# Designing a minibinder against holo-[acyl-carrier-protein] synthase

The target is holo-[acyl-carrier-protein] synthase from an Actinomycetes bacterium.

Target sequence: MSQLPGVGIDLLEISRLEVALKRRPGLKLRLFDPGEIEFCERSRRPARQLATRFCAKEATIKALGLRSANMRDIVVCGGGMEPPRILLKGHAARVARDNGVSVSISLTHERGMAAAVAVTTRP

Starting binder sequence: SEELAKRLVEIQNRLVKALIKVVLEPSPETLEELAEIALQLADVLQEMYPGVEIVLKFEVEVPKGSGESREFSGDEVTIKMKDGKIIVEIKRRR

This is the structural model for those sequences.
């Protein structure tokens, strides 16, 4: 009961994701929910938005202590007019429920870098 | 509380920006800033989890890590940049 909090951090060069998505057809849909893709592609530079969402997923995996995860099970919602939030599905959702936690996320990008921080919280 | 949740988000936003700054502009000043914010995170978490000793270690791989190692060492927080990683360790004492 008293274990917590979980904290996860991730950083990524935006160009590394961009190259990977170009090189591997189908990778984008494997990593991102269609809603995330639609949101990110409304931007003039979608790679920045995709990279921060990728970092958010990795940070969340670390914060929850997951050994492996379907990246589609961790969905970043909002980020436009509203603050970004995490919606969990599948195994990630079960782990969060079993531990009684939610995930608080912050993400940003600057000068070719994307980063995210995830913290587990109790309601 | 709702106030604690808002403080957490504010600190998280500052933390993620400070982390990028350390990667882009590594210096004693940026490491010290990251350390200060990390300690503020521990403060909020201690309030949210009363009676729990806050011990945190998080590490992240950095692209093209510097060839030069850097370290900030305080009483309750250490930050090391070496071998292509940033490692932050916090032990918040009551």
């Amino acid at each position: 009961m008293s274990q917590l909090p979980g904290v996860g951090i991730d950083l990524l060069e935006i160009s590394r994701l961009e190259v990977a998505l170009k090189r591997r057809p189908g990778l984008k849909l494997r990593l991102f929910d269609p809603g995330e893709i639609e949101f990110c592609e409304r931007s003039r530079r979608p790679a920045r938005q995709l990279a921060t969402r990728f970092c958010a997923k990795e940070a969340t995996i670390k914060a929850l202590g997951l050994r492996s995860a379907n990246m589609r099970d961790i969905v970043v919602c909002g980020g436009g007019m509203e603050p970004p939030r995490i919606l969990l599905k599948g195994h990630a959702a079960r782990v969060a429920r079993d531990n009684g936690v939610s995930v608080s996320i912050s993400l940003t990008h600057e000068r070719g870098m994307a980063a995210a921080v995830a913290v587990t919280t109790r309601p | 509380s709702e106030e604690l949740a808002k403080r957490l988000v504010e600190i998280q936003n500052r933390l993620v920006k400070a982390l990028i700054k350390v990667v882009l502009e590594p210096s004693p000043e940026t490491l010290e800033e990251l350390a200060e914010i990390a300690l503020q995170l521990a403060d909020v978490l201690q309030e949210m989890y009363p009676g729990v000793e806050i011990v945190l270690k998080f590490e992240v791989e950095v692209p093209k890590g510097s060839g030069e190692s850097r370290e900030f060492s305080g009483d309750e927080v250490t930050i090391k940049m070496k071998d292509g990683k940033i490692i932050v360790e916090i032990k918040r004492r009551r």

All structures here are computer models, and every effect on binding is predicted from them rather than measured.

## Round 1: L19F

Leu19, in the binder's first helix, rests against the target's Ile9 and Leu11. Where does the L19F variant land relative to the starting design?

On par in predicted binding, so the starting design stays. Phenylalanine keeps the contact with Ile9 but loses Leu11. The larger ring seems to be tolerated on this hydrophobic strand without offering any advantage.

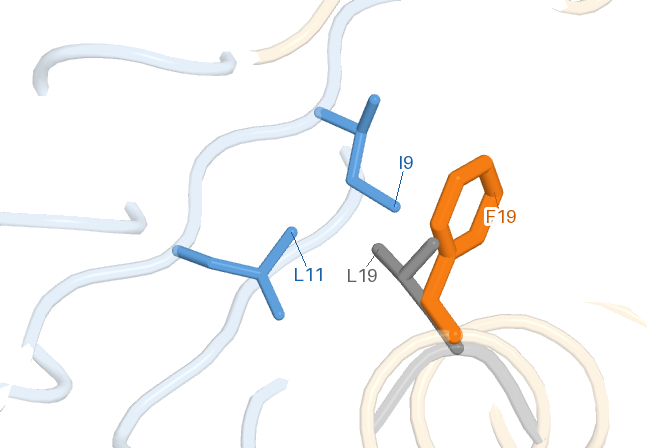
L19F beside the target's Ile9 and Leu11, with the old side chain in gray, the new one in orange and target residues in blue. Dashes in these pictures mark polar contacts in a single prediction; only those that persist from model to model count as bonds in the text.

## Round 2: Y49W and E53D

The binder's loop residue Tyr49 touches the target's Leu4, Pro5 and Arg122 and hydrogen-bonds to the backbone of Thr120 and Arg122. Binder Glu53 has no lasting target contact. Do Y49W and E53D compromise binding?

They don't; they are predicted to strengthen it, and both are carried forward. Trp49 gives up the hydrogen bonds but still touches Leu4, Pro5 and Arg122, and it adds the target's Val101 and Thr121. Asp53 stays clear of the target. The broader ring, covering more nonpolar surface, is the likelier cause, although neither mutation is tested alone.

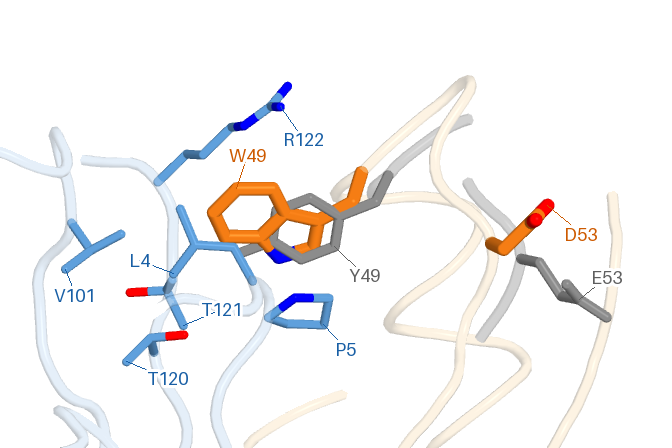
Y49W and E53D, shown with the target's Leu4, Pro5, Val101, Thr120, Thr121 and Arg122.

## Round 3: V16L

Val16, in the binder's first helix, lies on the target's Thr108, Ala115, Ala116 and Val117. True or false: would the V16L variant outperform the best design so far?

True, it is predicted to bind better, and V16L is kept. Leucine holds all of those contacts and extends to the target's Ser106 and Leu107. The small alanines probably leave room that the longer side chain fills more completely. Nearby, binder Gln12 trades its hydrogen bonds to the target backbone for one to Ser106, while keeping its bond to the Ser104 side chain.

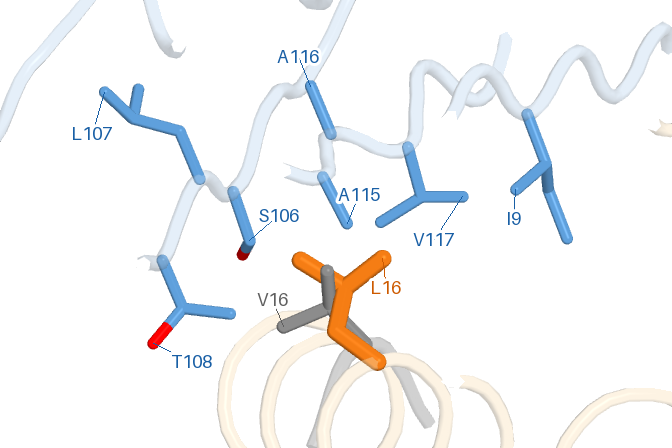
V16L among the target's Ser106, Leu107, Thr108, Ala115, Ala116 and Val117.

## Round 4: N13D and Q40E

Asn13, in the binder's first helix, hydrogen-bonds to the target's Ser106, while Gln40 in the second helix has no stable contact. Does the binder bind better with N13D and Q40E?

No, predicted binding is about the same, and neither is adopted. Asp13 keeps the bond to Ser106, and Glu40 remains out of contact. A serine hydroxyl can pair with either an amide or a carboxylate, which may explain why the added charge matters little.

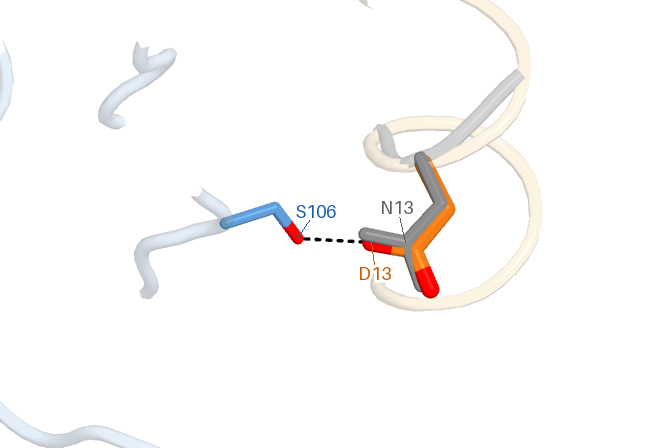
N13D next to the target's Ser106.

## Round 5: L24K

Leu24, at the end of the binder's first helix, leans on the target's Arg111 and Met113. Where does L24K land relative to the best design so far?

The models put them level, so leucine stays. Lysine touches the same residues and adds a hydrogen bond to the Arg111 backbone. Its hydrocarbon stem can plausibly stand in for leucine, while the new bond may be offset by placing a positive charge near an arginine.

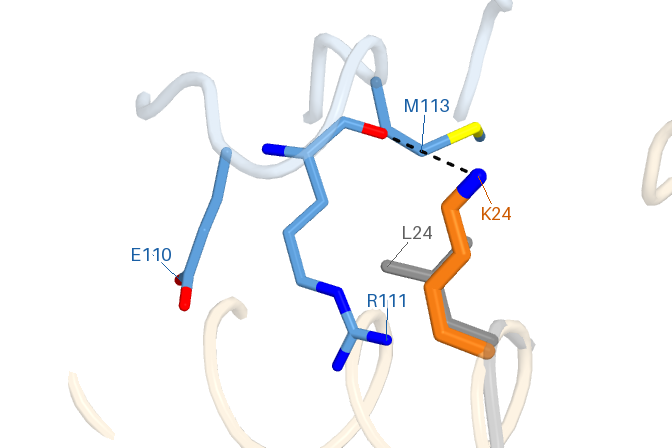
L24K with the target's Glu110, Arg111 and Met113.

## Round 6: Q12T and M48H

Gln12, in the binder's first helix, hydrogen-bonds to the target's Ser104 and Ser106 and lies against Val117 and Val119. Met48, in the second helix, touches target Thr121. Is binding compromised by Q12T and M48H?

Yes, predicted binding falls sharply, and the pair is dropped. Thr12 keeps Ser106 and Val117 but no longer reaches Ser104 or Val119, and binder Asn13 loses its bond to Ser106. His48 retains Thr121 and gains a hydrogen bond to the target's Arg122 backbone. The lost contacts point toward threonine being too short, but histidine's share cannot be separated out.

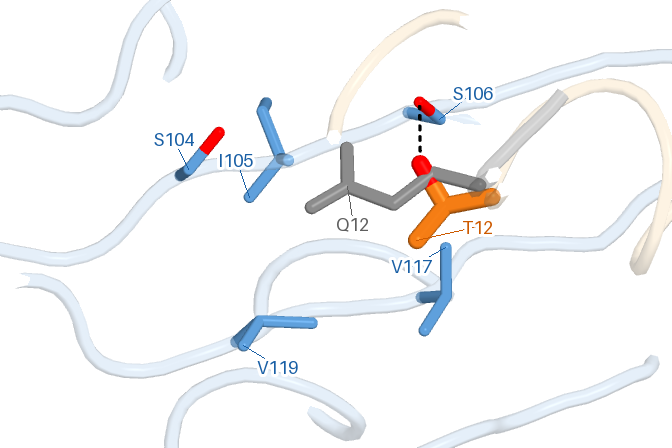
Q12T facing the target's Ser104, Ser106, Val117 and Val119.

## Round 7: Q12M and L19A

Binder Gln12 spans the target's Ser104, Ser106, Val117 and Val119, and binder Leu19 now touches only Leu11. True or false: would a variant with Q12M and L19A outperform the best design so far?

False, it is expected to underperform and is set aside. Met12 covers the same target residues plus Ile105, but forms no hydrogen bonds with the serines. Ala19 only grazes Ile9 and Leu11. Binder Leu8 also loses target Val119, and Asn13 its bond to Ser106. Either the missing polar bonds or the thinner hydrophobic contact could account for the decline.

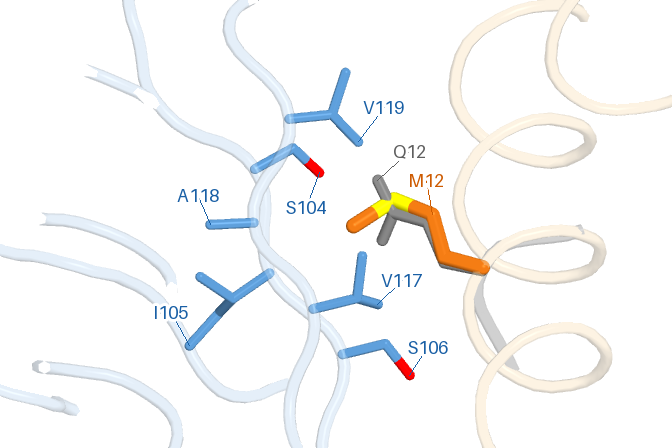
Q12M alongside the target's Ser104, Ile105, Ser106, Val117 and Val119.

## Round 8: L8K

Leu8, early in the binder's first helix, sits against the target's Val119. Does the binder bind better with L8K?

No, the prediction is worse, so leucine remains. Lysine leaves Val119 and hydrogen-bonds to the target's Ser104, while binder Gln12 loses its own bond to that serine. Binder Trp49 also slips off target Val101. The new bond appears merely to replace an existing one, at the cost of hydrophobic contact.

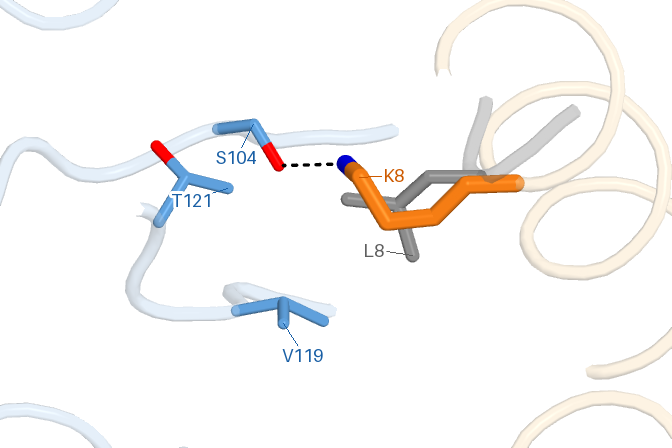
L8K near the target's Ser104, Val119 and Thr121.

## Round 9: Q12F and P63K

Binder Gln12 bonds to the target's Ser104 and Ser106, and the binder's loop residue Pro63 touches target Glu13 and Met113. Where does a variant with Q12F and P63K land relative to the best design so far?

Far below it in predicted binding, and neither mutation is kept. Phe12 contacts the target's Val7, Val117 and Val119 but cannot make glutamine's hydrogen bonds. Binder Leu8 loses Val119, and Leu16 loses Ser106 and Leu107, as though the ring disturbs the seating of the helix. Lys63 only brushes target Glu13 and Arg16, with no stable salt bridge. Both changes may contribute.

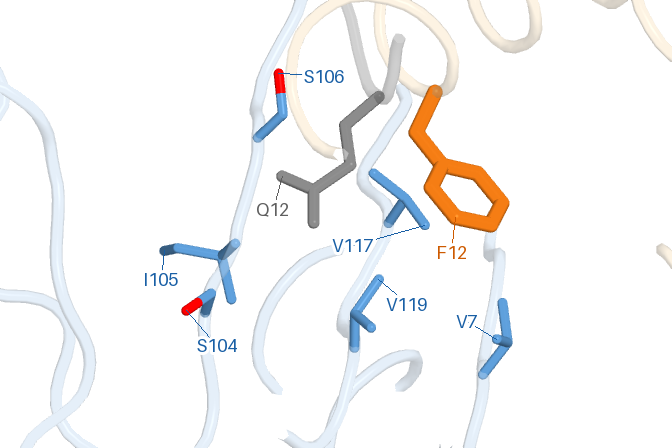
Q12F with the target's Val7, Ser104, Ser106, Val117 and Val119.

## Round 10: N13D

Binder Asn13 hydrogen-bonds to the target's Ser106. Does N13D on its own compromise binding?

No, predicted binding is intact, though with no gain the mutation is not adopted. Aspartate again keeps the bond to Ser106. This agrees with round 4 and suggests that either small polar side chain can serve here.

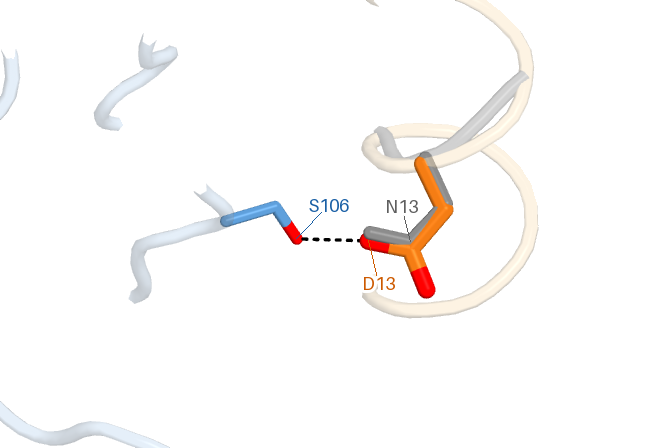
N13D and the target's Ser106.

## Round 11: E32K

Glu32, in the binder's second helix, makes no persistent contact with the target. True or false: would the E32K variant outperform the best design so far?

False, the two are predicted to tie, and glutamate stays. Lys32 does not engage the target either, so the reversed charge is probably too distant to matter. A backbone hydrogen bond appears between binder Val55 and target Gln3, without any clear benefit.

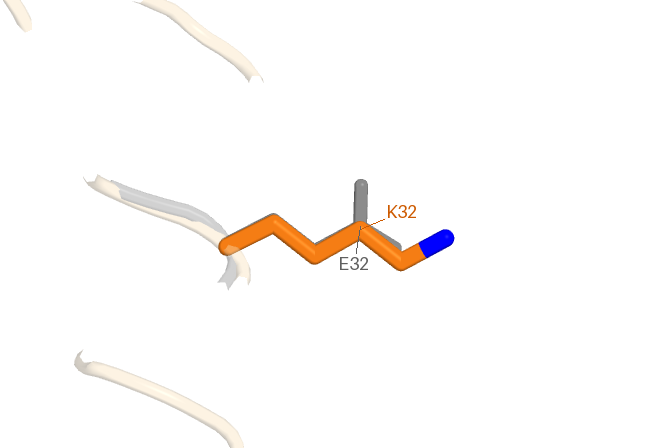
E32K, with no target residue close enough to be drawn.

## Round 12: L8Y and L56F

Binder Leu8 touches the target's Val119, and Leu56, in the binder's first strand, rests on target Pro5 and Val7. Does the binder bind better with L8Y and L56F?

No, it is predicted to bind much worse, and both are discarded. Like lysine earlier, Tyr8 abandons Val119 for a hydrogen bond to Ser104. Binder Gln12 loses both of those target residues, and Asn13 loses its bond to Ser106. Phe56 keeps Val7 but not Pro5. The rings may fit poorly where leucines sat well, though the loss cannot be assigned to just one.

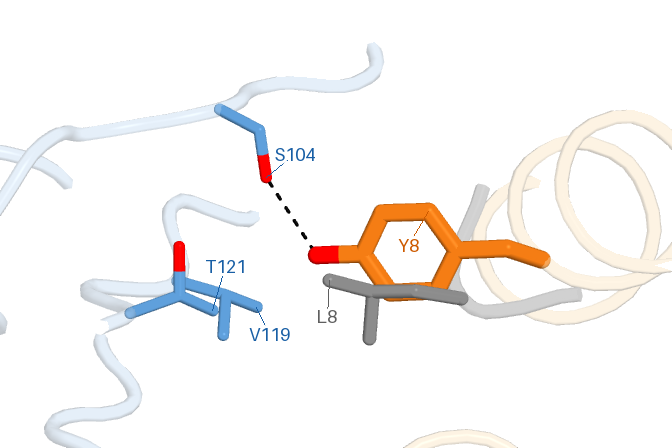
L8Y beside the target's Ser104, Val119 and Thr121.

## Round 13: L8V and E59D

Binder Leu8 contacts the target's Val119, while Glu59, in the binder's first strand, forms a hydrogen bond through its backbone to target Lys62. Where does a variant with L8V and E59D land relative to the best design so far?

Below it, according to the prediction, so it goes no further. Val8 still touches Val119, but Asp59 loses the hydrogen bond and makes only faint contact with the target's Ile9 and Lys62. The lost bond may be responsible, or the shorter valine may fit less snugly; this pair cannot tell us which.

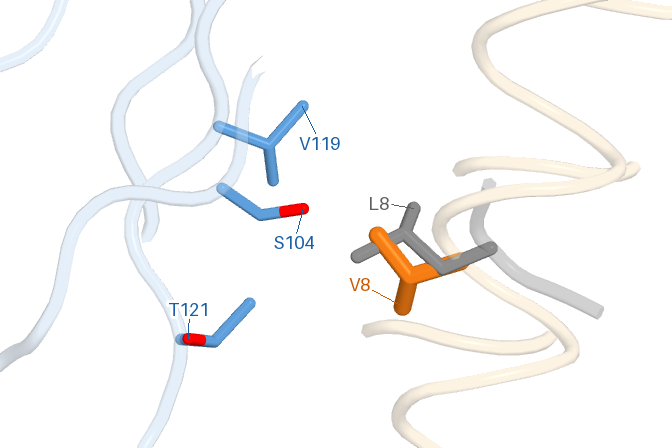
L8V near the target's Ser104, Val119 and Thr121.

## Round 14: V62I

The binder's loop residue Val62 has no regular contact with the target. Does V62I compromise binding?

No, modelled binding is essentially unchanged, and valine is retained. Ile62 also stays off the target, so its extra carbon presumably has nothing there to cover. Neighboring binder Pro63 picks up target Leu12, to no evident advantage.

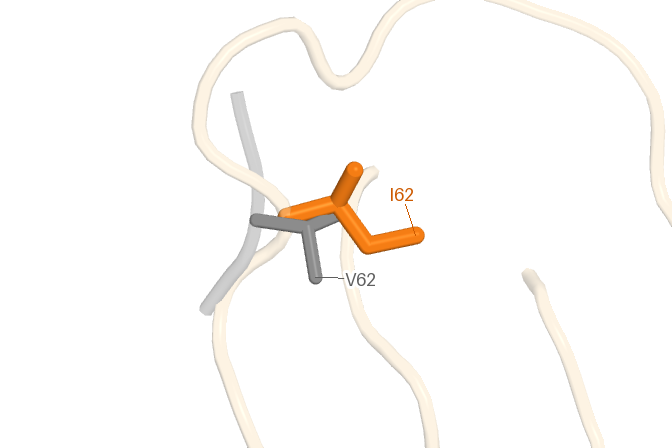
V62I, with no target residue near enough to show.

## Round 15: W49S and P63F

Binder Trp49 touches the target's Leu4, Pro5, Val101, Thr121 and Arg122, and binder Pro63 meets Glu13 and Met113. True or false: would a variant with W49S and P63F outperform the best design so far?

False, it is predicted to bind more weakly and is not kept. Ser49 makes no lasting target contact, and binder Ile54 loses target Pro5. Phe63 shifts onto the target's Leu11, Leu12 and Arg16. Removing the large ring is a plausible cause, consistent with round 2, but replacing the rigid proline could also cost something.

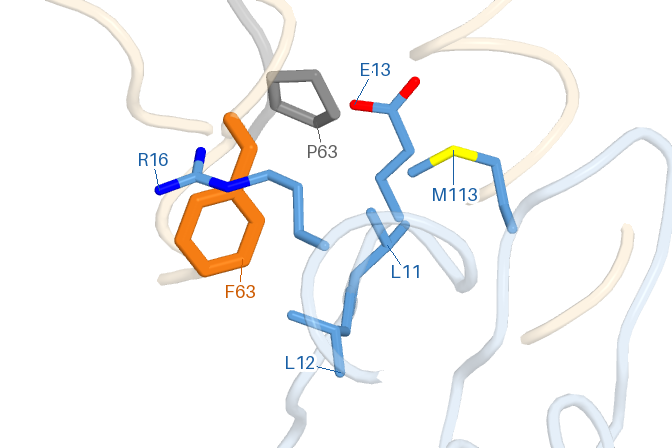
P63F among the target's Leu11, Leu12, Glu13, Arg16 and Met113.

## Round 16: M48I

Met48, at the end of the binder's second helix, lies against the target's Thr121. Does the binder bind better with M48I?

No, the prediction is about the same, so methionine stays. Ile48 keeps Thr121, and its backbone hydrogen-bonds to target Arg122. Binder Trp49 gains a bond to the target's Thr120 backbone. The contacts do not explain why these additions bring no improvement.

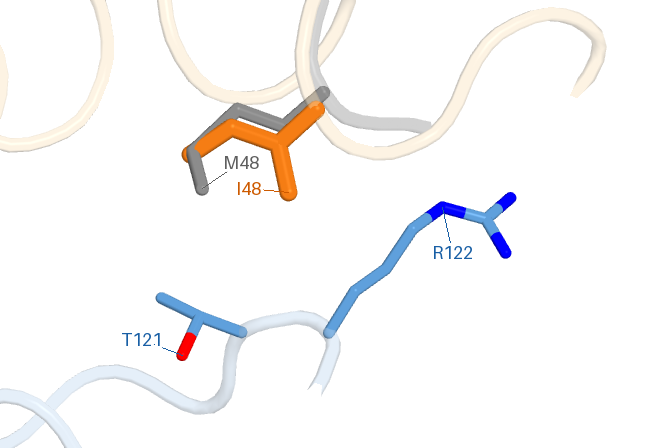
M48I with the target's Thr121 and Arg122.

## The best design overall

The best design comes from round 3 and carries V16L, Y49W and E53D. It is predicted to bind better than the starting design, and its interface is modelled with confidence.

Final binder sequence: SEELAKRLVEIQNRLLKALIKVVLEPSPETLEELAEIALQLADVLQEMWPGVDIVLKFEVEVPKGSGESREFSGDEVTIKMKDGKIIVEIKRRR

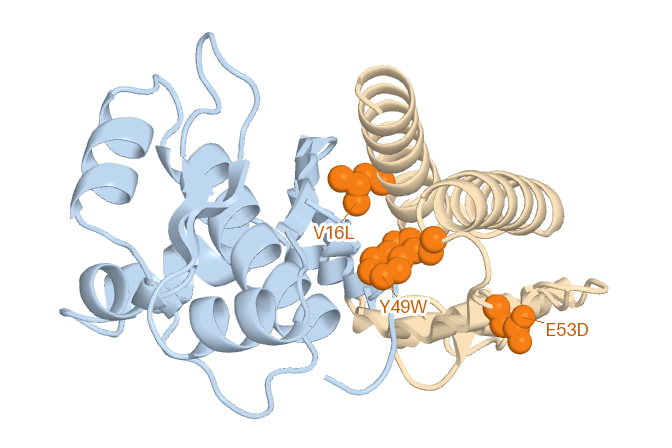
The whole final complex, with the target in pale blue, the binder in pale orange and the side chains that differ from the start as orange spheres.

## What does this target want from a binder?

The predictions favor hydrophobic side chains sized to fit the target's strands. The clearest case is leucine at binder position 16, over the target's Ala115 to Val117. They also favor tryptophan at binder position 49, between target Pro5, Val101 and Thr121, although that gain comes together with E53D. Leucine is preferred at binder position 8, against target Val119.

The target's Ser104 and Ser106 appear to want polar partners. Glutamine at binder position 12 reaches both, and every variant replacing it fares worse in the models, though each carries a second mutation. Asparagine or aspartate serves at position 13.

The binder's Leu56, Phe58 and Val60 cover the target's stretch from Pro5 to Leu11, and binder Glu25 forms a salt bridge with target Arg111. Of these, only Leu56 is varied, so their importance is inferred mostly from contacts.

The predictions argue against lysine at binder position 8 and, from paired mutations, against rings at 8, 12 or 56, a tiny residue at 49, and replacing Pro63. An extra hydrogen bond is not enough by itself, and the tested changes away from the interface bring no predicted gain on their own.